Tuning an antibody Fv against a bacterial YCII-related domain-containing protein

Target sequence: MYILLLTYTAPLEAVDAELEAHKVWVGEHFATGAFVLAGRRVPRSGGFILATGLAREALDRIIAADPFVTAGVAVYDVYEVAPTKAADALKGLLPAD

Starting Fv, numbered sequentially along each chain: VH: QVQLVQSGAEVKKPGSSVKVSCKASGGNANIRTISWVRQAPGQGLEWMGWIYSRASLTNYAQKFQGRVIITADESSNTAYMELNSLKSEDTAVYYCAKRVPLRTPRGGGYSTVVLGIWGQGTMVTVSS VL: DIVLTQTPLSLPVSLGDQASISCRSSQSLVDSLGNTYLHWYLQKPGQSPKLLIYKVSNRASGVPDRFSGSGSGTDFTLKISRVEAEDLGVYFCSQTDNNAITTFGAGTKLELK

The two are predicted to dock like this:
Amino acid sequence: MYILLLTYTAPLEAVDAELEAHKVWVGEHFATGAFVLAGRRVPRSGGFILATGLAREALDRIIAADPFVTAGVAVYDVYEVAPTKAADALKGLLPAD
Amino acid sequence: QVQLVQSGAEVKKPGSSVKVSCKASGGNANIRTISWVRQAPGQGLEWMGWIYSRASLTNYAQKFQGRVIITADESSNTAYMELNSLKSEDTAVYYCAKRVPLRTPRGGGYSTVVLGIWGQGTMVTVSS
Amino acid sequence: DIVLTQTPLSLPVSLGDQASISCRSSQSLVDSLGNTYLHWYLQKPGQSPKLLIYKVSNRASGVPDRFSGSGSGTDFTLKISRVEAEDLGVYFCSQTDNNAITTFGAGTKLELK
Repeated sequence: MYILLLTYTAPLEAVDAELEAHKVWVGEHFATGAFVLAGRRVPRSGGFILATGLAREALDRIIAADPFVTAGVAVYDVYEVAPTKAADALKGLLPAD
Repeated sequence: QVQLVQSGAEVKKPGSSVKVSCKASGGNANIRTISWVRQAPGQGLEWMGWIYSRASLTNYAQKFQGRVIITADESSNTAYMELNSLKSEDTAVYYCAKRVPLRTPRGGGYSTVVLGIWGQGTMVTVSS
Repeated sequence: DIVLTQTPLSLPVSLGDQASISCRSSQSLVDSLGNTYLHWYLQKPGQSPKLLIYKVSNRASGVPDRFSGSGSGTDFTLKISRVEAEDLGVYFCSQTDNNAITTFGAGTKLELK
């Protein structure tokens, strides 16, 4: 599982000009199950995504295709994590034993 | 490979204007985010400003505010920098540079944006 | 406004020497996630600048391992363990903020004694 932290590197007007394309890209990867949660950072400075079920190389290709990245208006920090506890609604994110 | 090709050298008189072009070509090249940087002879690099071409959004260094106009034409994949009211101290090489995302090595995972692709430079000489 | 101060401005060396270049920022370059967007560029004579080191310590593609970057907060260093003739030129430190505003140091000229 990966935690993706998105940071804006351009004014919000430039970020917002890419926002619809970014939402389409996000939706595509939710549809495949690669993304399982996403949102904005508070206050507005970027976002986050939880990604699962893929190798780092595949994740890196997905990130490189983000319209925010190709436009140079945001960057990602990627943290690999191994979930060990989850609330009942989120048990499906734990590794199978 | 992505390349930035700039227009040729120019000789200008004080009080005139110059407009330098920067065309992106090769690969999946685009001009969405282009910065302009100049370098006077024997001097350091001086950031002039930046354009996000999709919204014609610009941000200029305070020193150049009111004299520089950065524009772009996405249909021709070309950015432009116009500098007005030229003085002899504006004699410099003018570069365009594209912002490129980079990743840190695998295993720690950081990304940044750098000026990763530079044009060849355009010499602008201002003399009377 | 962020100011980057490089020292020395000129660094005469013999080939094979170790070289060390300092860059000091007027304020911390660490973002809220602990990232530091401090970069180094090399401009060889007659050429455009080229990226050398990004985010303090990461070598750009094709950069030899004799180049290393270090530092944190406001103080940063570029080191060359054994200077070669191809390393001669002007070294610039640089930072970029969240609005894509870029700042350069004044440069350090690495030149033969």

All structures here are models, and every effect on binding comes from a calculation on them rather than from an experiment.

Problem 1. What does VH Y52F, in CDR-H2, do to the starting design?

Solution. It is predicted to boost binding and gives the new parent sequence. The start has no reliable binding arrangement, whereas VH F52 rests against target A10, A14 and V73. This nonpolar patch probably suits a ring without a hydroxyl.

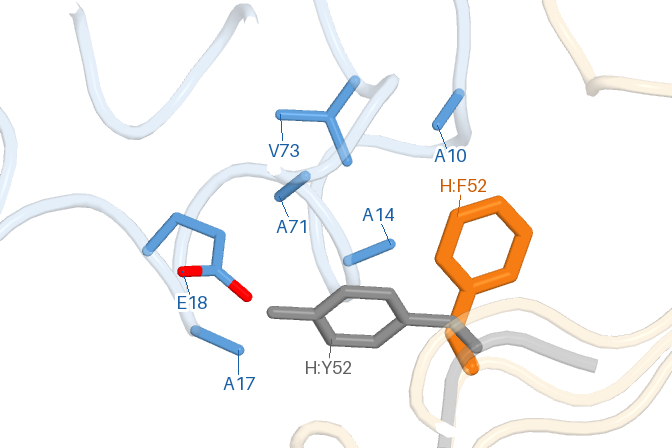
VH Y52F near target A10, A14 and V73, with the old side chain gray, the new one orange and target residues blue. In every panel, a dashed line is a polar contact in that particular model; the description keeps to bonds found in a majority of the models.

Problem 2. How does VH R54H with VL Y37I compare?

Solution. The pair scores below the parent sequence and is dropped. VH R54 in CDR-H2 had a salt bridge to helical target E18, while VL Y37 in CDR-L1 only grazed target V75. Histidine is shorter and mostly uncharged, but the variant's placement is too uncertain to blame either change.

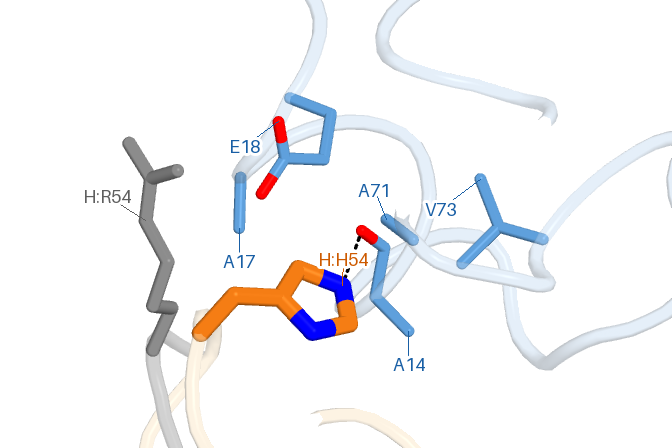
VH R54H near target A17 and E18.

Problem 3. What follows from VH P101F with VL Y37L?

Solution. This step is predicted to bind worse and is discarded. In CDR-H3, VH F101 extends proline's contact with target V69 to I63 and V75, while VL L37 makes no lasting contact. Hydrogen bonds appear elsewhere, but those from VH Y110 to target Y76 and VL N35 to target D77 vanish, perhaps outweighing the added packing.

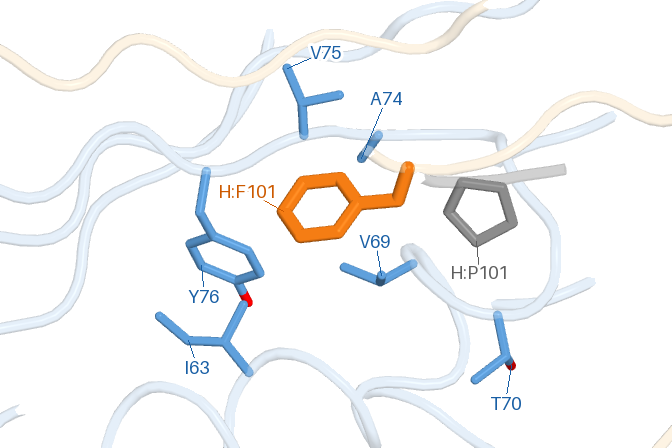
VH P101F near target I63, V69 and V75.

Problem 4. What is the effect of VH L57G/G108T?

Solution. It is predicted to be harmful, so the parent sequence stays. VH L57 in CDR-H2 covered target P11 and E13, and the VH G108 backbone in CDR-H3 bonded to target R56. Lost packing or a stiffer loop could be responsible, though the variant cannot be placed reliably.

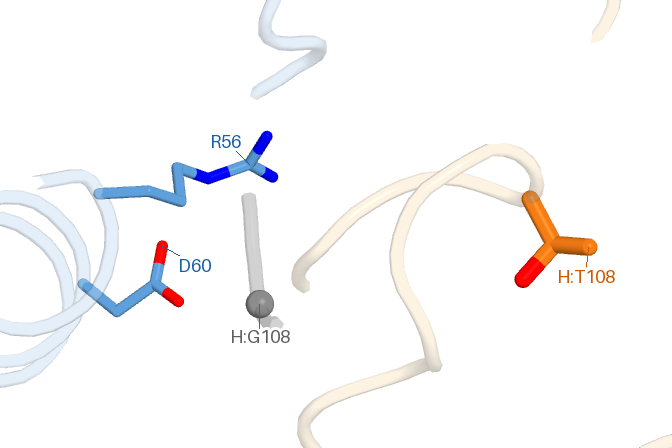
VH G108T, overlaid on the earlier pose, near target R56 and D60.

Problem 5. How does VH F52Y/V113I with VL L33D fare?

Solution. It scores far below the parent sequence and is dropped. No dependable arrangement remains. Restoring tyrosine undoes step 1, although the other changes also disturb contacts: VH V113 in CDR-H3 lay against target G72, and VL L33 in CDR-L1 against target L5 and R41.

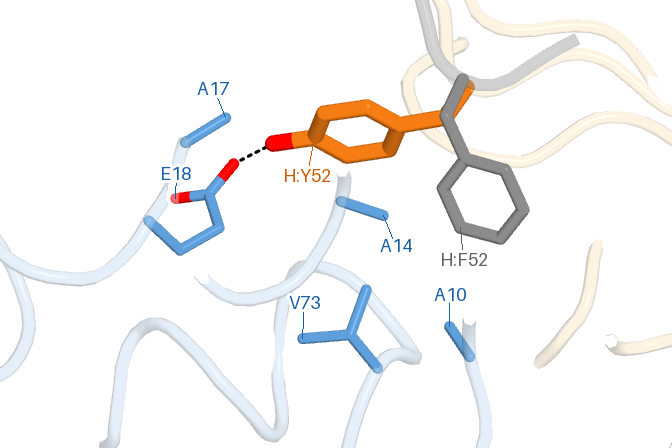
VH F52Y near target A10, A14 and V73.

Problem 6. What about VH P101K with VL L33W/N98L?

Solution. Predicted binding diminishes sharply, and nothing is kept. The step puts a charge where VH P101 met nonpolar target V69, enlarges VL L33, and replaces VL N98 in CDR-L3, whose backbone bonded to that of target A10. With no trustworthy pose, these effects cannot be separated.

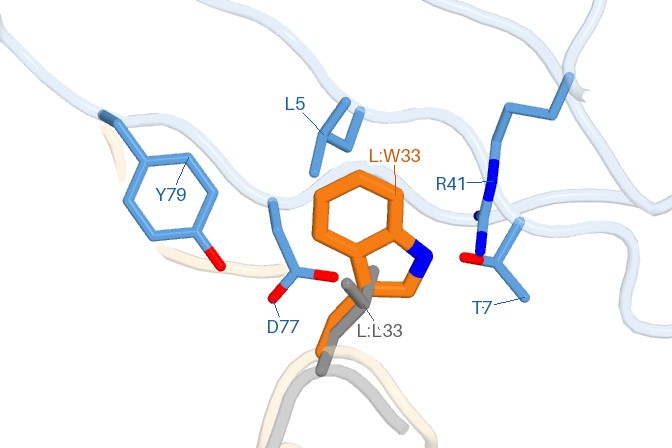
VL L33W, overlaid on the earlier pose, near target L5 and R41.

Problem 7. What does VL N99W do alone?

Solution. It is predicted to bind far worse and is rejected. This CDR-L3 asparagine only brushed the target loop at T9, A10 and P11, yet tryptophan leaves the pose unresolved. The bulky ring may fit poorly beside that loop.

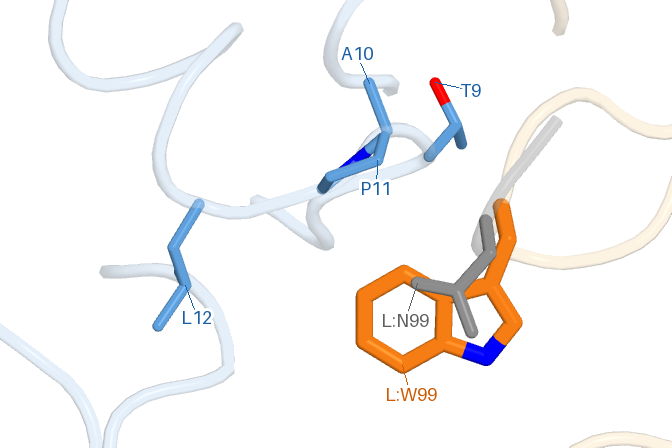
VL N99W near target T9, A10 and P11.

Problem 8. How does VH T33A/P101A compare?

Solution. It scores above the parent sequence and replaces it. VH position 33 in CDR-H1 still skims target A71, and position 101 eases away from target V69. Meanwhile VH R32 gains hydrogen bonds to target T70 and the P67 backbone, and VH R54 meets target A17. The alanines may let their neighbours settle closer.

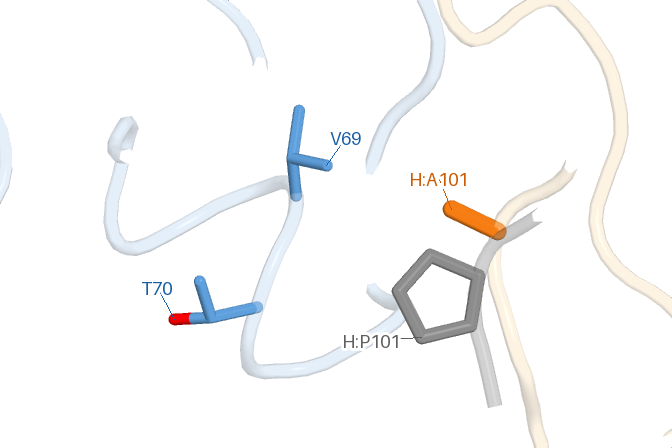
VH P101A near target V69 and T70.

Problem 9. What comes of VH R54G/S111Y/V113D?

Solution. It scores about level with the parent sequence, which is retained. VH G54 gives up the salt bridge to target E18, and VH D113 makes only faint contact. In CDR-H3, VH Y111 improves on serine's light touch, packing against target V75 and bonding to D77, which also gains a salt bridge from VL K55. Gains and losses may cancel.

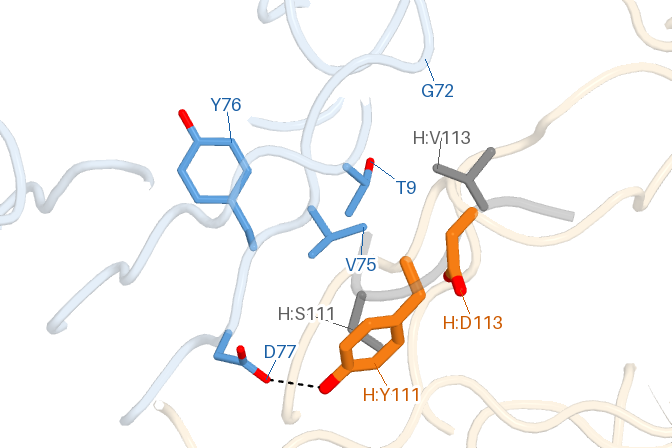
VH S111Y/V113D near target T9, V75 and D77.

Problem 10. What does VH N30H/V113N do?

Solution. It is predicted to be helpful and is carried forward. Both old residues made only glancing contact. Now VH H30 in CDR-H1 bonds to the target T70 backbone, and VH N113 bonds to target T9 while resting on G72. These polar contacts apparently outweigh VH R32 losing its bonds from step 8.

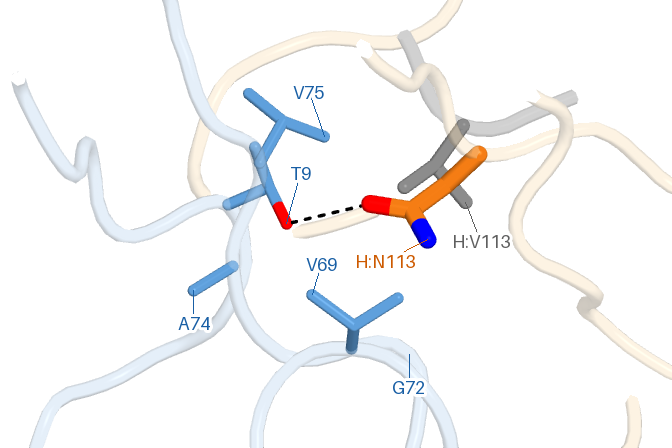
VH V113N near target T9 and G72.

Problem 11. What happens with VH R106K and VL L33V?

Solution. The pair is predicted to be harmless but offers no gain, and is not kept. VH position 106 in CDR-H3 has no persistent contact with either side chain, and VL position 33 only skims target T7 and R41 after shortening. Conservative changes at the margin seem to matter little.

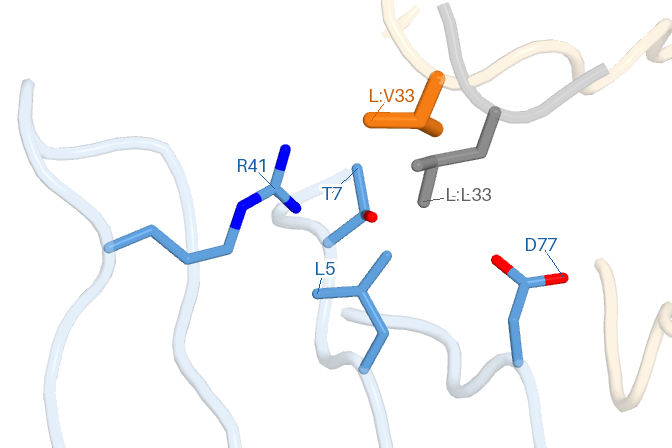
VL L33V near target T7 and R41.

Problem 12. How does VH Y110H/N113Y fare?

Solution. It scores far below the parent sequence and is discarded. In CDR-H3, VH H110 trades packing on the target strand at Y76 and V78 for a hydrogen bond to D77. VH Y113 exchanges the bond to target T9 for bonds to the V69 and A74 backbones, and VH R99 loses its bond to the target T9 backbone. Weaker anchoring at that loop may contribute.

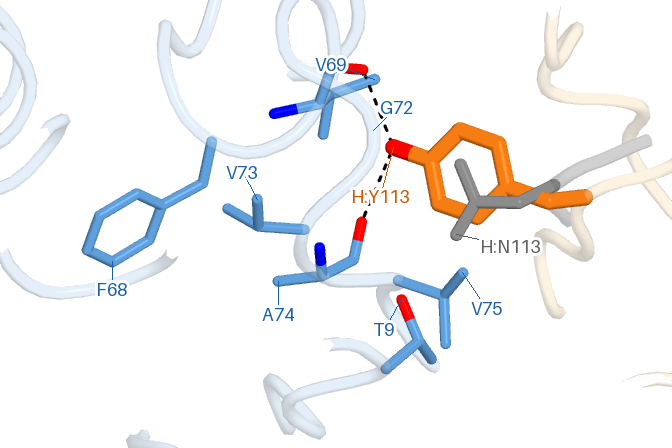
VH N113Y near target T9, V69 and A74.

Problem 13. What is the effect of VH G109S/Y110S/N113Q?

Solution. It is predicted to bind better and becomes the parent sequence. VH S109, formerly a glycine grazing target R56, pairs backbone to backbone with target V78, although VH S110 gives up tyrosine's packing. VH Q113 leaves target T9 for the V69 and A74 backbones. Tyrosine reached these too, so those bonds alone cannot explain the gain; a slimmer side chain may fit more easily.

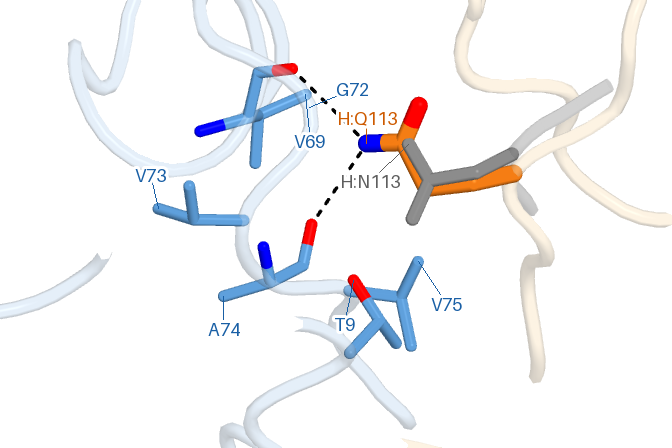
VH N113Q near target V69, G72 and A74.

Problem 14. What follows from VH Q113N with VL N99W?

Solution. The pair is predicted to be very harmful and is dropped. VH N113 returns to target T9, and VH S109 and S111 lose their backbone pairing with target V78 and Y76. VL W99 packs on target P11 as asparagine did. Since tryptophan alone scored poorly in step 7, the loss cannot be pinned on VH Q113N.

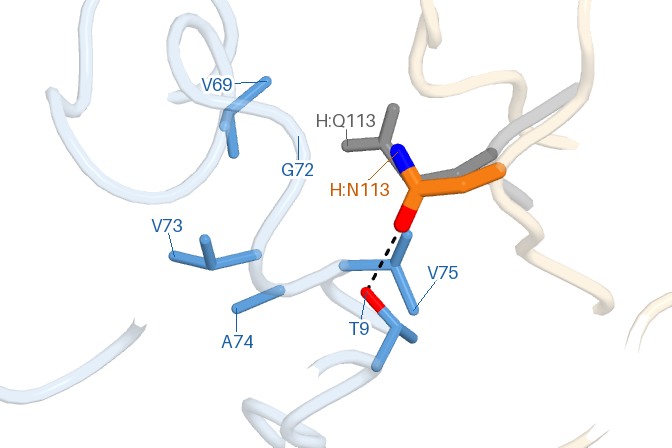
VH Q113N near target T9, V69 and A74.

Problem 15. How does VH S110I/S111G compare?

Solution. It is predicted to boost binding and is adopted. Where serine made little contact, VH I110 packs against helical target D60 and I63, and it takes over backbone pairing with target Y76 from VH position 111. VH S109 switches from target V78 to D77. Isoleucine plausibly suits the space between helix and strand, while glycine may let the loop shift.

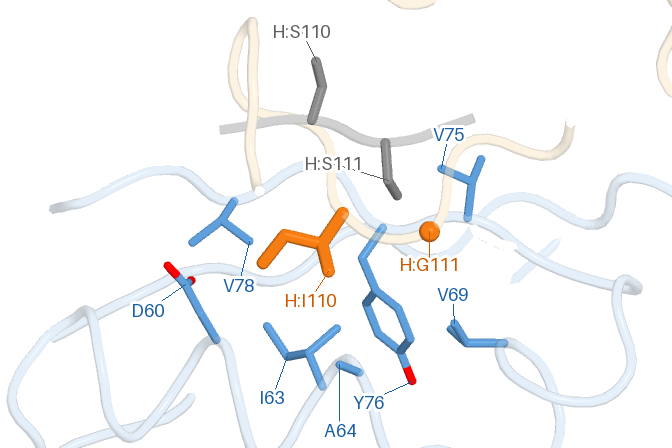
VH S110I/S111G, with the old binder overlaid on the new pose, near target D60, I63 and Y76.

Problem 16. What does VH T112V/Q113N do?

Solution. It scores far below the parent sequence, which stays. VH position 112 in CDR-H3 grazes target V75 either way. VH N113 swaps the target V69 and A74 backbones for T9, while VH R99 loses a bond to target T9. Glutamine's extra reach probably matters, though valine may share the cost.

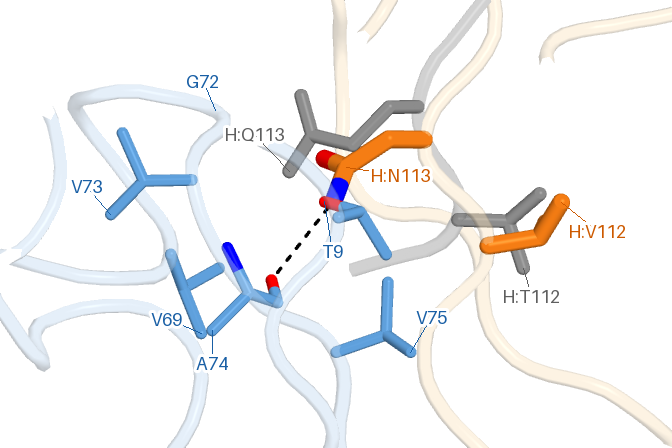
VH T112V/Q113N near target T9, V69, A74 and V75.

Problem 17. What about VH I110S with VL N99W?

Solution. It is predicted to bind far worse and is rejected. VH S110 bonds to target D77 but abandons D60 and I63, and pairing with target Y76 passes to VH G111. VL W99 presses on target P11, which asparagine only brushed. Both the lost packing and the tryptophan may contribute.

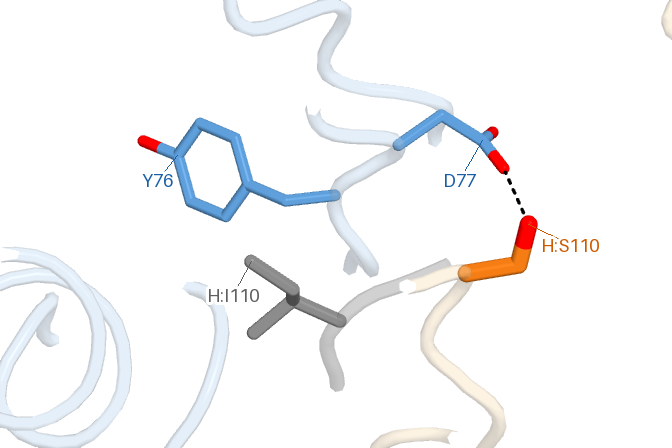
VH I110S, with the old binder overlaid on the new pose, near target Y76 and D77.

The best design comes from step 15. It carries VH N30H/T33A/Y52F/P101A/G109S/Y110I/S111G/V113Q, scores far above the start and has a confidently modelled interface.

Its sequence: VH: QVQLVQSGAEVKKPGSSVKVSCKASGGNAHIRAISWVRQAPGQGLEWMGWIFSRASLTNYAQKFQGRVIITADESSNTAYMELNSLKSEDTAVYYCAKRVALRTPRGGSIGTQVLGIWGQGTMVTVSS VL: DIVLTQTPLSLPVSLGDQASISCRSSQSLVDSLGNTYLHWYLQKPGQSPKLLIYKVSNRASGVPDRFSGSGSGTDFTLKISRVEAEDLGVYFCSQTDNNAITTFGAGTKLELK

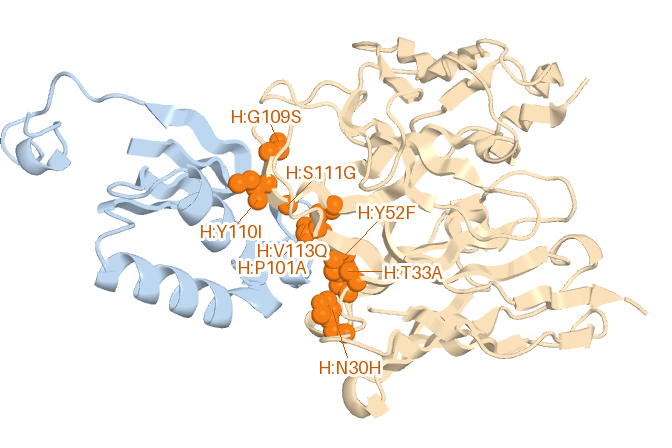
The final complex, target pale blue and binder pale orange, with side chains that differ from the start as orange spheres.

The predictions favor nonpolar cover for target A10, P11, A14 and V73, supplied by VH W50, F52 and L57; phenylalanine at VH 52 is the only gain isolated by a single change. Nearby, VH R32 and R54 form salt bridges with target E18, although step 9 suggests the latter can be traded away.

In CDR-H3, the predictions favor backbone pairing with the target strand, through VH G108 to V78 and VH I110 to Y76. They also favor a branched hydrophobic side chain at VH 110 against target I63, small residues at VH 101 and 111, and glutamine at VH 113 reaching the target V69 and A74 backbones. Polar partners complete the site: VH R99 for target T9 and G72, VH S109 and VL N35 for target D77, and the VL N98 backbone for target A10.

The clearest things to avoid are tryptophan at VL 99 and tyrosine at VH 52. Phenylalanine or lysine at VH 101, tyrosine at VH 113 and shortening VH Q113 also look unfavorable, though each was tried only alongside other changes.